User: The target is ADP-ribose pyrophosphatase YjhB, a NUDIX family protein from Actinomycetota, possibly just one domain of it.

Target sequence: MIAQRLRVAAYAVCSRDEHLLLARWVSPDGARRHWTLPGGGVEHAEDPFDAVVREVAEETGYEAQVELLLGVNSRTRTVESYEGGVVDLHMLGIFYRARIVGGDLRPETDGTTDLAQWIPIAQVATLERSAVVDIGLDLHRDTPPTGHREPIPTTSLQRH

Starting minibinder: MREIRRIIVRRMTREEKKLLLKMFRKALKALEEGNPKAKEIYKVLEPFIYELMMEQGFFSFSNF

Predicted starting complex, target first:
């Protein structure tokens, strides 16, 4: 039997002047990086609305104001545990459109991200990135009334 | 044992998680500088870092 684990995260889609606000995840040893949406795990007893605002501030230095719930997405992945067994990880993502209303862009210190930038949306397809970036952009463009879109194809650049 | 580590990491505050990551990075740097005590600290922290990354949805088999 494979252990099953659920993770709930909230993500912000902040766009301005054809640019998307992204944060760069950095591995604990500093050897790997990839781009992702500002966001992260919803803590116990925390509203995802509040979690996304908190994560934008922590990762980017910006104050964000949530404008719209864009949708919810589920992904699953089989991952190796530290001891070499496997875990069936369910990643449930809650996506918000948000507007930057304050603060100054700066990198996070001592955290899981090391850089935040406005990236031209036309350039996003060239980035090594989490699939949540593409999921968030798709929801942002289409704003489906149910908050649901079928999974998009994954490329090697978005395998995170 | 894995469940115990998961529970410990899940119950950590945000500040404690940042400290865990900071301690791991310091231990890794000290290990690169040749401090033999850093290896023991690194080995103690590594499984907790693995749980932290899994909790946050950032994972790769070969990369922390």
């Amino acid at each position: 039997m494979i252990a099953q684990r659920l993770r709930v995260a909230a993500y912000a889609v902040c766009s301005r002047d054809e640019h998307l606000l992204l944060a760069r995840w950095v591995s604990p040893d500093g050897a790997r990086r990839h781009w992702t949406l500002p966001g992260g795990g919803v803590e116990h007893a925390e509203d995802p609305f509040d979690a996304v605002v908190r994560e934008v501030a922590e990762e980017t230095g910006y104050e964000a104001q949530v404008e719209l719930l864009l949708g919810v997405n589920s992904r699953t992945r089989t991952v190796e545990s530290y001891e070499g067994g496997v875990v069936d990880l369910h990643m449930l993502g809650i996506f918000y459109r948000a507007r930057i209303v304050g603060g100054d862009l700066r990198p996070e210190t001592d955290g899981t991200t090391d850089l935040a930038q406005w990236i031209p949306i036309a350039q996003v397809a060239t980035l090594e990135r989490s699939a949540v970036v593409d999921i968030g952009l798709d929801l942002h463009r289409d704003t489906p009334p149910t908050g649901h879109r079928e999974p998009i194809p994954t490329t090697s650049l978005q395998r995170h | 044992m894995r469940e115990i580590r998961r529970i410990i990491v899940r119950r950590m505050t945000r500040e404690e998680k940042k400290l865990l990551l900071k301690m791991f990075r310091k231990a890794l740097k000290a290990l690169e500088e040749g401090n033999p005590k850093a290896k023991e600290i690194y080995k103690v922290l590594e499984p907790f870092i693995y749980e932290l990354m899994m909790e946050q949805g950032f994972f790769s088999f070969s990369n922390f």

Reply: Every structure and every effect on binding described here is predicted by computation, not measured.

User: What does Arg14→Met/Phe64→Tyr do to the binder? Arg14, in helix 2, forms salt bridges with target Glu43, Glu55 and Glu58, and the terminal Phe64 rests on target Pro28.

Reply: Predicted affinity falls sharply, and the binder shifts. Met14 only leans on target Glu58, while Tyr64 grazes target His160. Removing a positive charge from an acidic patch is a likely cause.

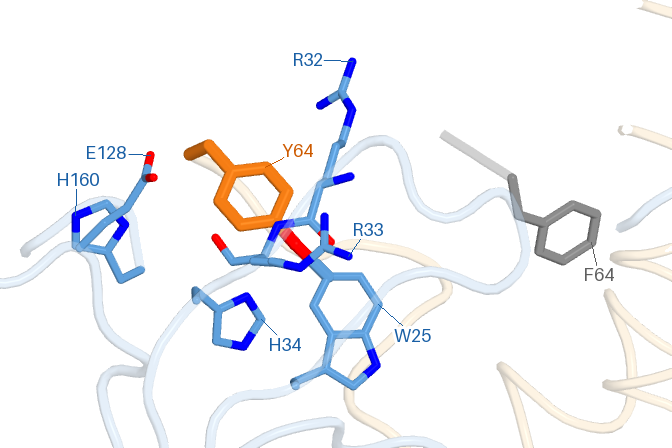
Phe64→Tyr near target Trp25 and His160, with the old binder overlaid on the new pose; the old side chain is gray, the new one orange and target residues blue. Dashes in these pictures mark polar contacts in a single prediction; the discussion ignores those that don't recur across predictions.

User: And Met54→Trp/Phe61→Arg? Met54, in helix 3, lies against target Arg5, Val79 and Val87, and Phe61, in the tail, against Val79.

Reply: This variant ranks lower. Trp54 also reaches target Leu89, but Arg61 has no stable partner. The indole may be too bulky, or the lost phenyl contact may matter.

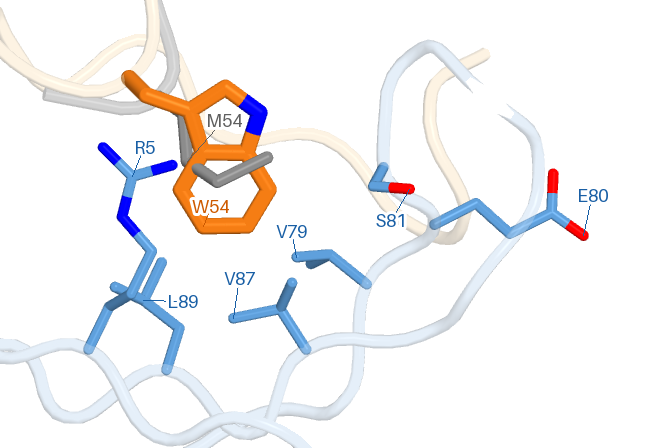
Met54→Trp among target Arg5, Val79, Val87 and Leu89.

User: What about Met54→Ile/Phe59→Ser? The tail's Phe59 covers target Arg77, Val79 and Met91.

Reply: Predicted affinity rises, making this the working design. Ile54 sits against target Val79, Ser81 and Val87, while Ser59 only brushes Val79. A compact, branched side chain may suit these nonpolar strand residues, though neither replacement is tested alone.

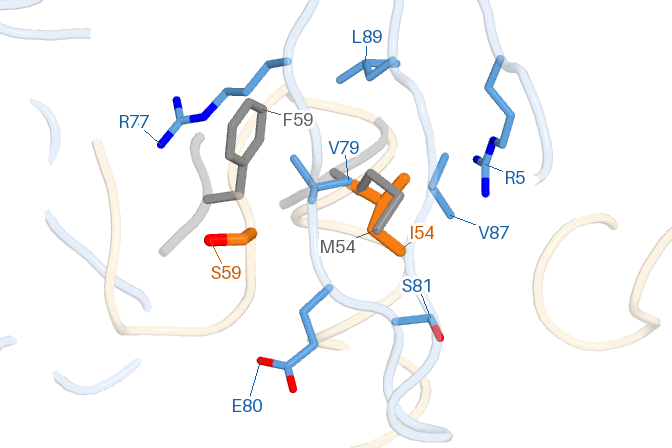
Met54→Ile/Phe59→Ser beside target Val79, Ser81 and Val87.

User: How does Arg25→Val/Phe61→Arg fare? From helix 2, Arg25 hydrogen-bonds to the backbone of target Ser27, Pro28 and Gly111, and Phe61 now touches Pro28.

Reply: It is predicted to be very harmful. Arg61 gains a salt bridge with target Glu80 and a backbone hydrogen bond to target Arg32, but Val25 hardly reaches Pro28. Valine's side chain cannot donate hydrogen bonds, which probably leaves both target loops less secure.

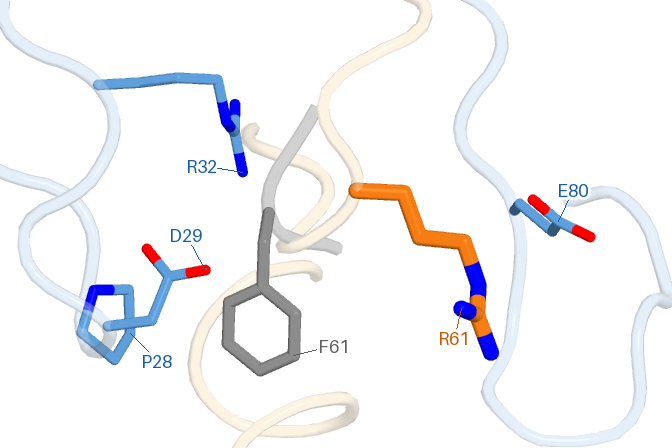
Phe61→Arg near target Arg32 and Glu80.

User: And Phe58→Tyr/Ser62→Leu, in the tail? Phe58 contacts target Trp25, and Ser62 makes a backbone hydrogen bond with target Arg32.

Reply: The pair is predicted to be harmless but no help, so the working design stays. Tyr58 keeps Trp25 and adds target His34, while Leu62 loses steady contact. Gain and loss may cancel.

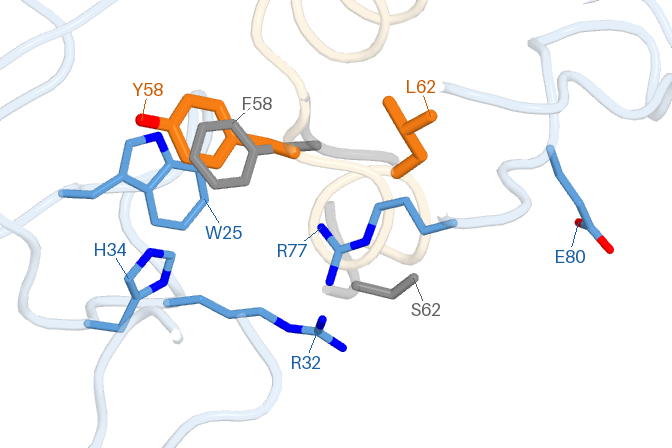
Phe58→Tyr/Ser62→Leu with target Trp25, Arg32 and His34.

User: What about Arg2→Glu/Phe58→His? Arg2, in helix 1, has no lasting target contact, and Phe58 still lies on target Trp25.

Reply: This ranks higher and becomes the working design. Glu2 hydrogen-bonds to target Ser81 and the backbone of Glu83, while His58 both touches and hydrogen-bonds to Trp25. These bonds plausibly outweigh the repulsion between Glu2 and target Glu83.

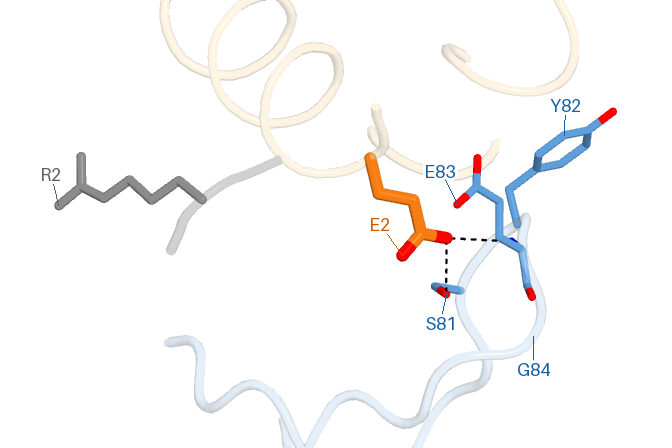
Arg2→Glu by target Ser81 and Glu83, with the old binder overlaid on the new pose.

User: What happens with Lys18→Val/Glu51→Ala? Lys18, in helix 2, pairs with target Glu58, and Glu51, in helix 3, with target Arg5.

Reply: Predicted affinity drops steeply. Val18 just skims target Asp110, and Ala51 holds nothing. Both salt bridges are gone, suggesting that at least one matters.

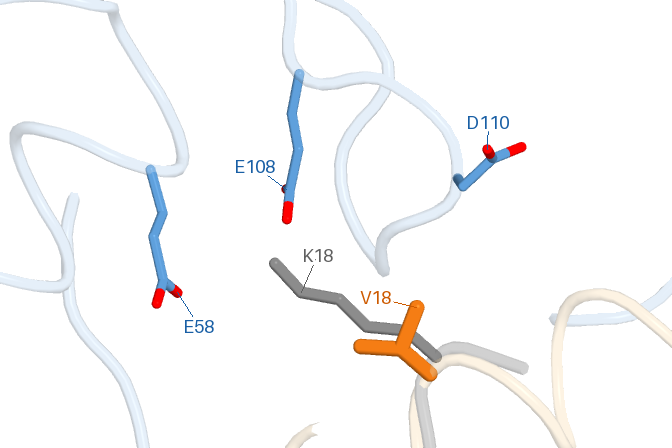
Lys18→Val with target Glu58, Glu108 and Asp110.

User: And Arg5→Ser/Pro47→Asp/Tyr50→Leu/Phe61→Arg? Binder Arg5 forms a salt bridge with target Glu83, Pro47 and Tyr50 in helix 3 meet target Tyr82, and Phe61 grazes target Trp25 and Arg32.

Reply: The variant ranks lower. Asp47 and Leu50 still meet Tyr82, and Arg61 brushes target Glu80. Ser5 loses the salt bridge and binder Glu2 its hydrogen bonds, so the hold around target Glu83 probably loosens.

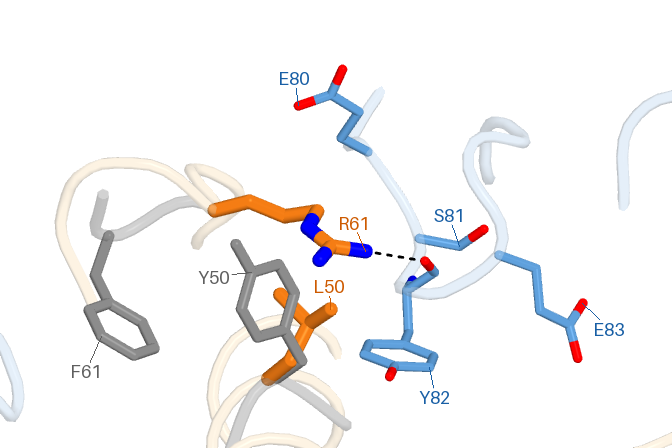
Tyr50→Leu/Phe61→Arg near target Glu80 and Tyr82, with the old binder overlaid on the new pose.

User: How about Arg14→His/Tyr50→Phe? Arg14 lies along target Glu43 and Arg54 and pairs with Glu58, while Tyr50 rests on target Tyr82.

Reply: Predicted affinity falls. His14 hydrogen-bonds to Glu43 and Glu58, and Phe50 touches target Ser81 and Tyr82. A mostly neutral histidine may be a poor substitute for arginine among these acids.

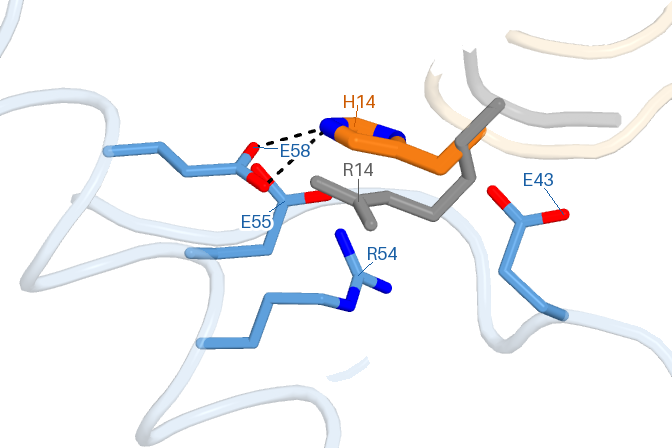
Arg14→His among target Glu43, Arg54 and Glu58.

User: What of Arg6→Lys/Phe24→Met/Leu28→Met/Ser62→Lys? Arg6 lies against target Arg5, Phe24 and Leu28 in helix 2 touch target Pro28 and Asp29 respectively, and Ser62 skims target Asp29 and Arg32.

Reply: Together they are predicted to be harmful. Lys6 stays by target Arg5, Met28 touches Pro28 and Asp29, and Lys62 pairs with target Glu80. Met24 loses contact, however, and an aromatic ring against the proline may be worth more than these gains.

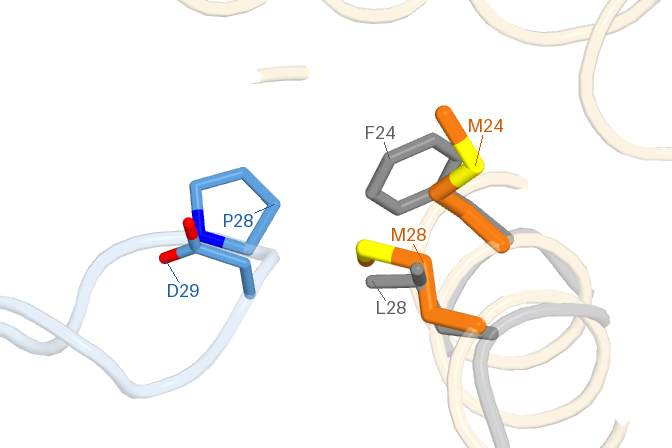
Phe24→Met/Leu28→Met beside target Pro28 and Asp29.

User: And Leu21→Lys/Phe61→Met? Leu21, in helix 2, nestles against target Pro28 and Gly111, while Phe61 has only its glancing contacts.

Reply: This ranks far lower. Lys21 scarcely touches target Gly111 and Thr112, Met61 has no steady partner, and binder Arg25 loses its bond to Gly111. The spot between these loops seems to need a nonpolar side chain.

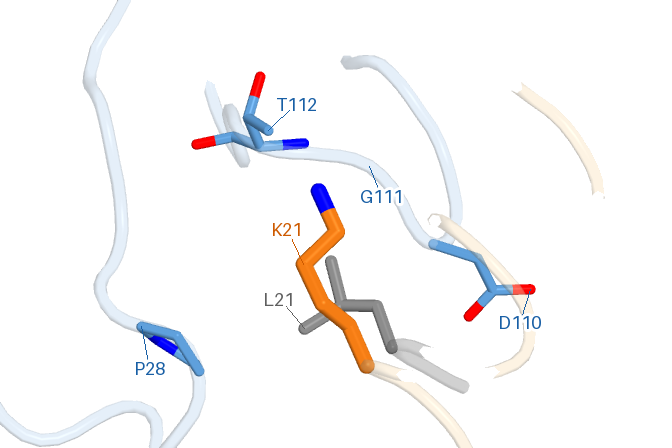
Leu21→Lys near target Pro28, Gly111 and Thr112.

User: What does Arg14→Lys/Gln56→Tyr do? Arg14 has its salt bridge to target Glu58, and Gln56, ending helix 3, makes a backbone hydrogen bond with target Arg7.

Reply: Predicted affinity goes down. Tyr56 keeps that bond and adds target Thr112. Lys14 pairs with target Glu55 and Glu58 but leaves Glu43 and Arg54, and binder Lys18 loses its salt bridge. Arginine's broad, flat end may matter beyond its charge.

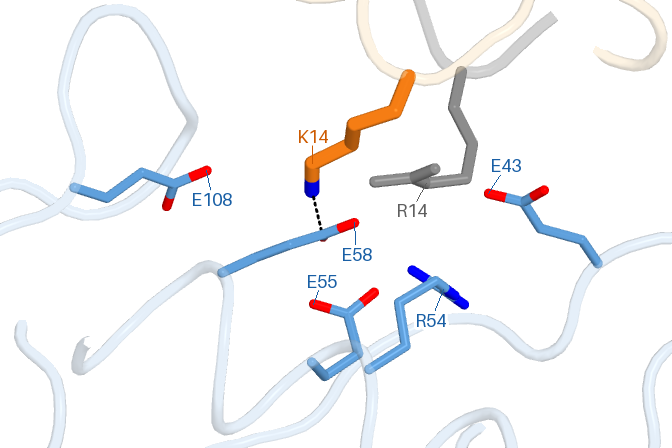
Arg14→Lys with target Glu43, Arg54, Glu55 and Glu58.

User: And Glu2→Leu/Pro47→Ile/Glu51→Met/Glu55→Ile? Glu2 bonds to target Ser81 and Glu83, Pro47 touches target Tyr82, Glu51 pairs with target Arg5, and binder Glu55 makes a backbone hydrogen bond with target Arg7.

Reply: The set is predicted to be very harmful. Leu2 and Ile47 merely lean on Glu83 and Tyr82, while Met51 and Ile55 lose contact. Stripping polar bonds from this charged surface is the likely cost.

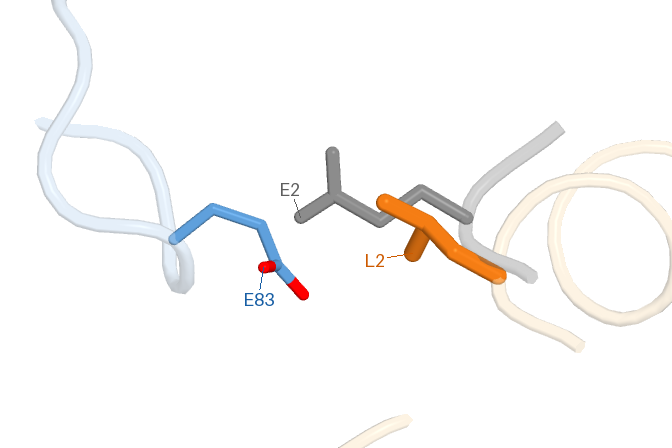
Glu2→Leu beside target Glu83, with the old binder overlaid on the new pose.

User: What about Phe24→Leu/Leu28→Phe/Gly57→Asp/Ser60→Glu? Phe24 and Leu28 cover target Pro28 and Asp29. In the tail, Gly57 makes a backbone hydrogen bond with target Arg77, and Ser60 grazes target Arg32.

Reply: Predicted affinity falls a long way, and the binder moves. Leu24 and Phe28 barely reach their partners, Asp57 bonds to target Tyr11 instead, and Glu60 skims target His34. The tail may need glycine's small size or flexibility.

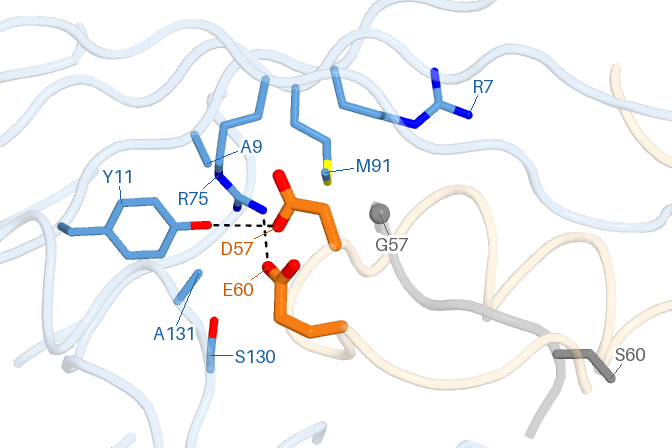
Gly57→Asp/Ser60→Glu with target Arg7, Tyr11 and Met91.

User: And Glu32→Arg/Glu55→Asp/Ser60→Pro/Phe61→Met? Glu32, in helix 2, has no steady contact, binder Glu55 bonds through the backbone to target Arg7, and Ser60 and Phe61 both brush target Arg32.

Reply: This is predicted to be helpful and becomes the working design. Asp55 keeps the backbone bond, binder Arg32 grazes target Asp29, and Pro60 and Met61 touch only lightly. These contacts explain little, though Ser59 gains a backbone hydrogen bond with target Arg32, perhaps because proline stiffens the tail.

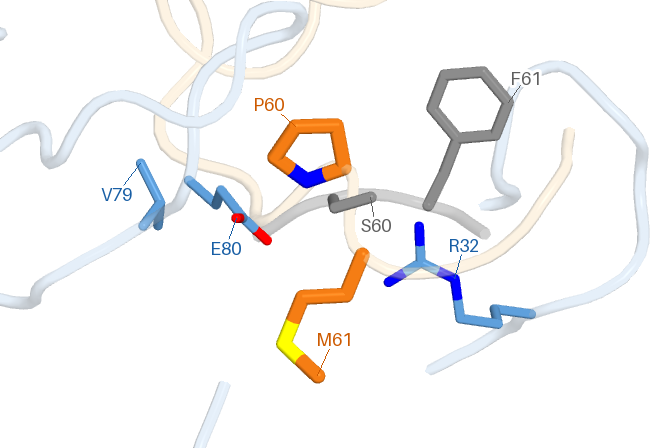
Ser60→Pro/Phe61→Met near target Arg32, Val79 and Glu80, with the old binder overlaid on the new pose.

User: How does Arg6→Tyr/Arg25→Tyr/Tyr50→Phe/Gly57→Val fare? Arg6 touches target Arg5, Arg25 bonds to the backbone of target Ser27, Pro28 and Gly111, Tyr50 meets target Ser81 and Tyr82, and Gly57 bonds to target Arg77.

Reply: It ranks much lower, with the binder repositioned. Tyr6 and Phe50 keep their neighbours, but Tyr25 only rests on Pro28, and Val57 trades its bond for contact with target Trp25. The lost hydrogen bonds are a likely cause, as in earlier variants at positions 25 and 57.

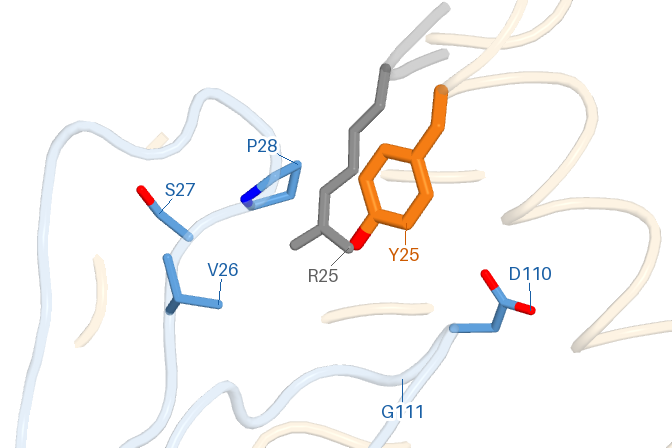
Arg25→Tyr by target Ser27, Pro28 and Gly111.

User: Which design ranks highest overall?

Reply: The working design that combines Met54→Ile/Phe59→Ser, Arg2→Glu/Phe58→His and Glu32→Arg/Glu55→Asp/Ser60→Pro/Phe61→Met. It ranks far above the start, with a confidently predicted interface.

Its sequence is: MEEIRRIIVRRMTREEKKLLLKMFRKALKALREGNPKAKEIYKVLEPFIYELMIDQGHSPMSNF

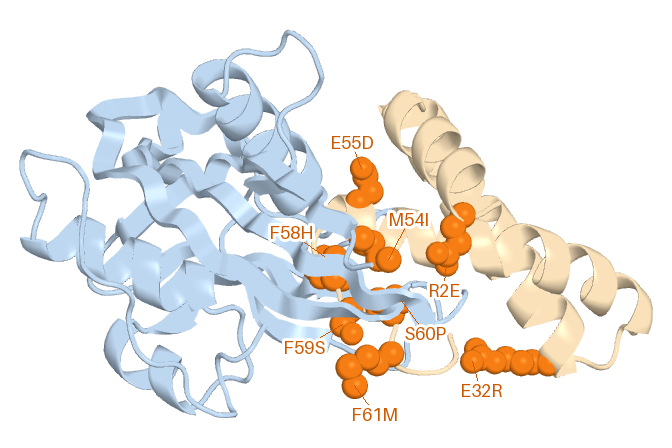
The whole final complex, with the target pale blue, the binder pale orange and side chains that differ from the start as orange spheres.

User: What does this target want from a binder?

Reply: Replacements always come in groups, so each position's role is inferred. On helix 2, the predictions favor Arg14 and Lys18 facing target Glu58, nonpolar Leu21 and aromatic Phe24 against target Pro28, and Arg25 bonding to the target's loop backbones.

Along the target's strands and adjoining loop, they favor binder Glu2 bonding to Ser81, binder Arg5 opposite Glu83, Tyr50 on Tyr82, Glu51 opposite target Arg5, and compact Ile54 on Val79 and Val87. In the tail, they favor Gly57 at target Arg77 and a hydrogen-bonding ring, His58, at target Trp25.

They disfavor trading these salt bridges and hydrogen bonds for nonpolar contact, putting a charge at binder position 21, adding a side chain at 57, or placing arginine at 61.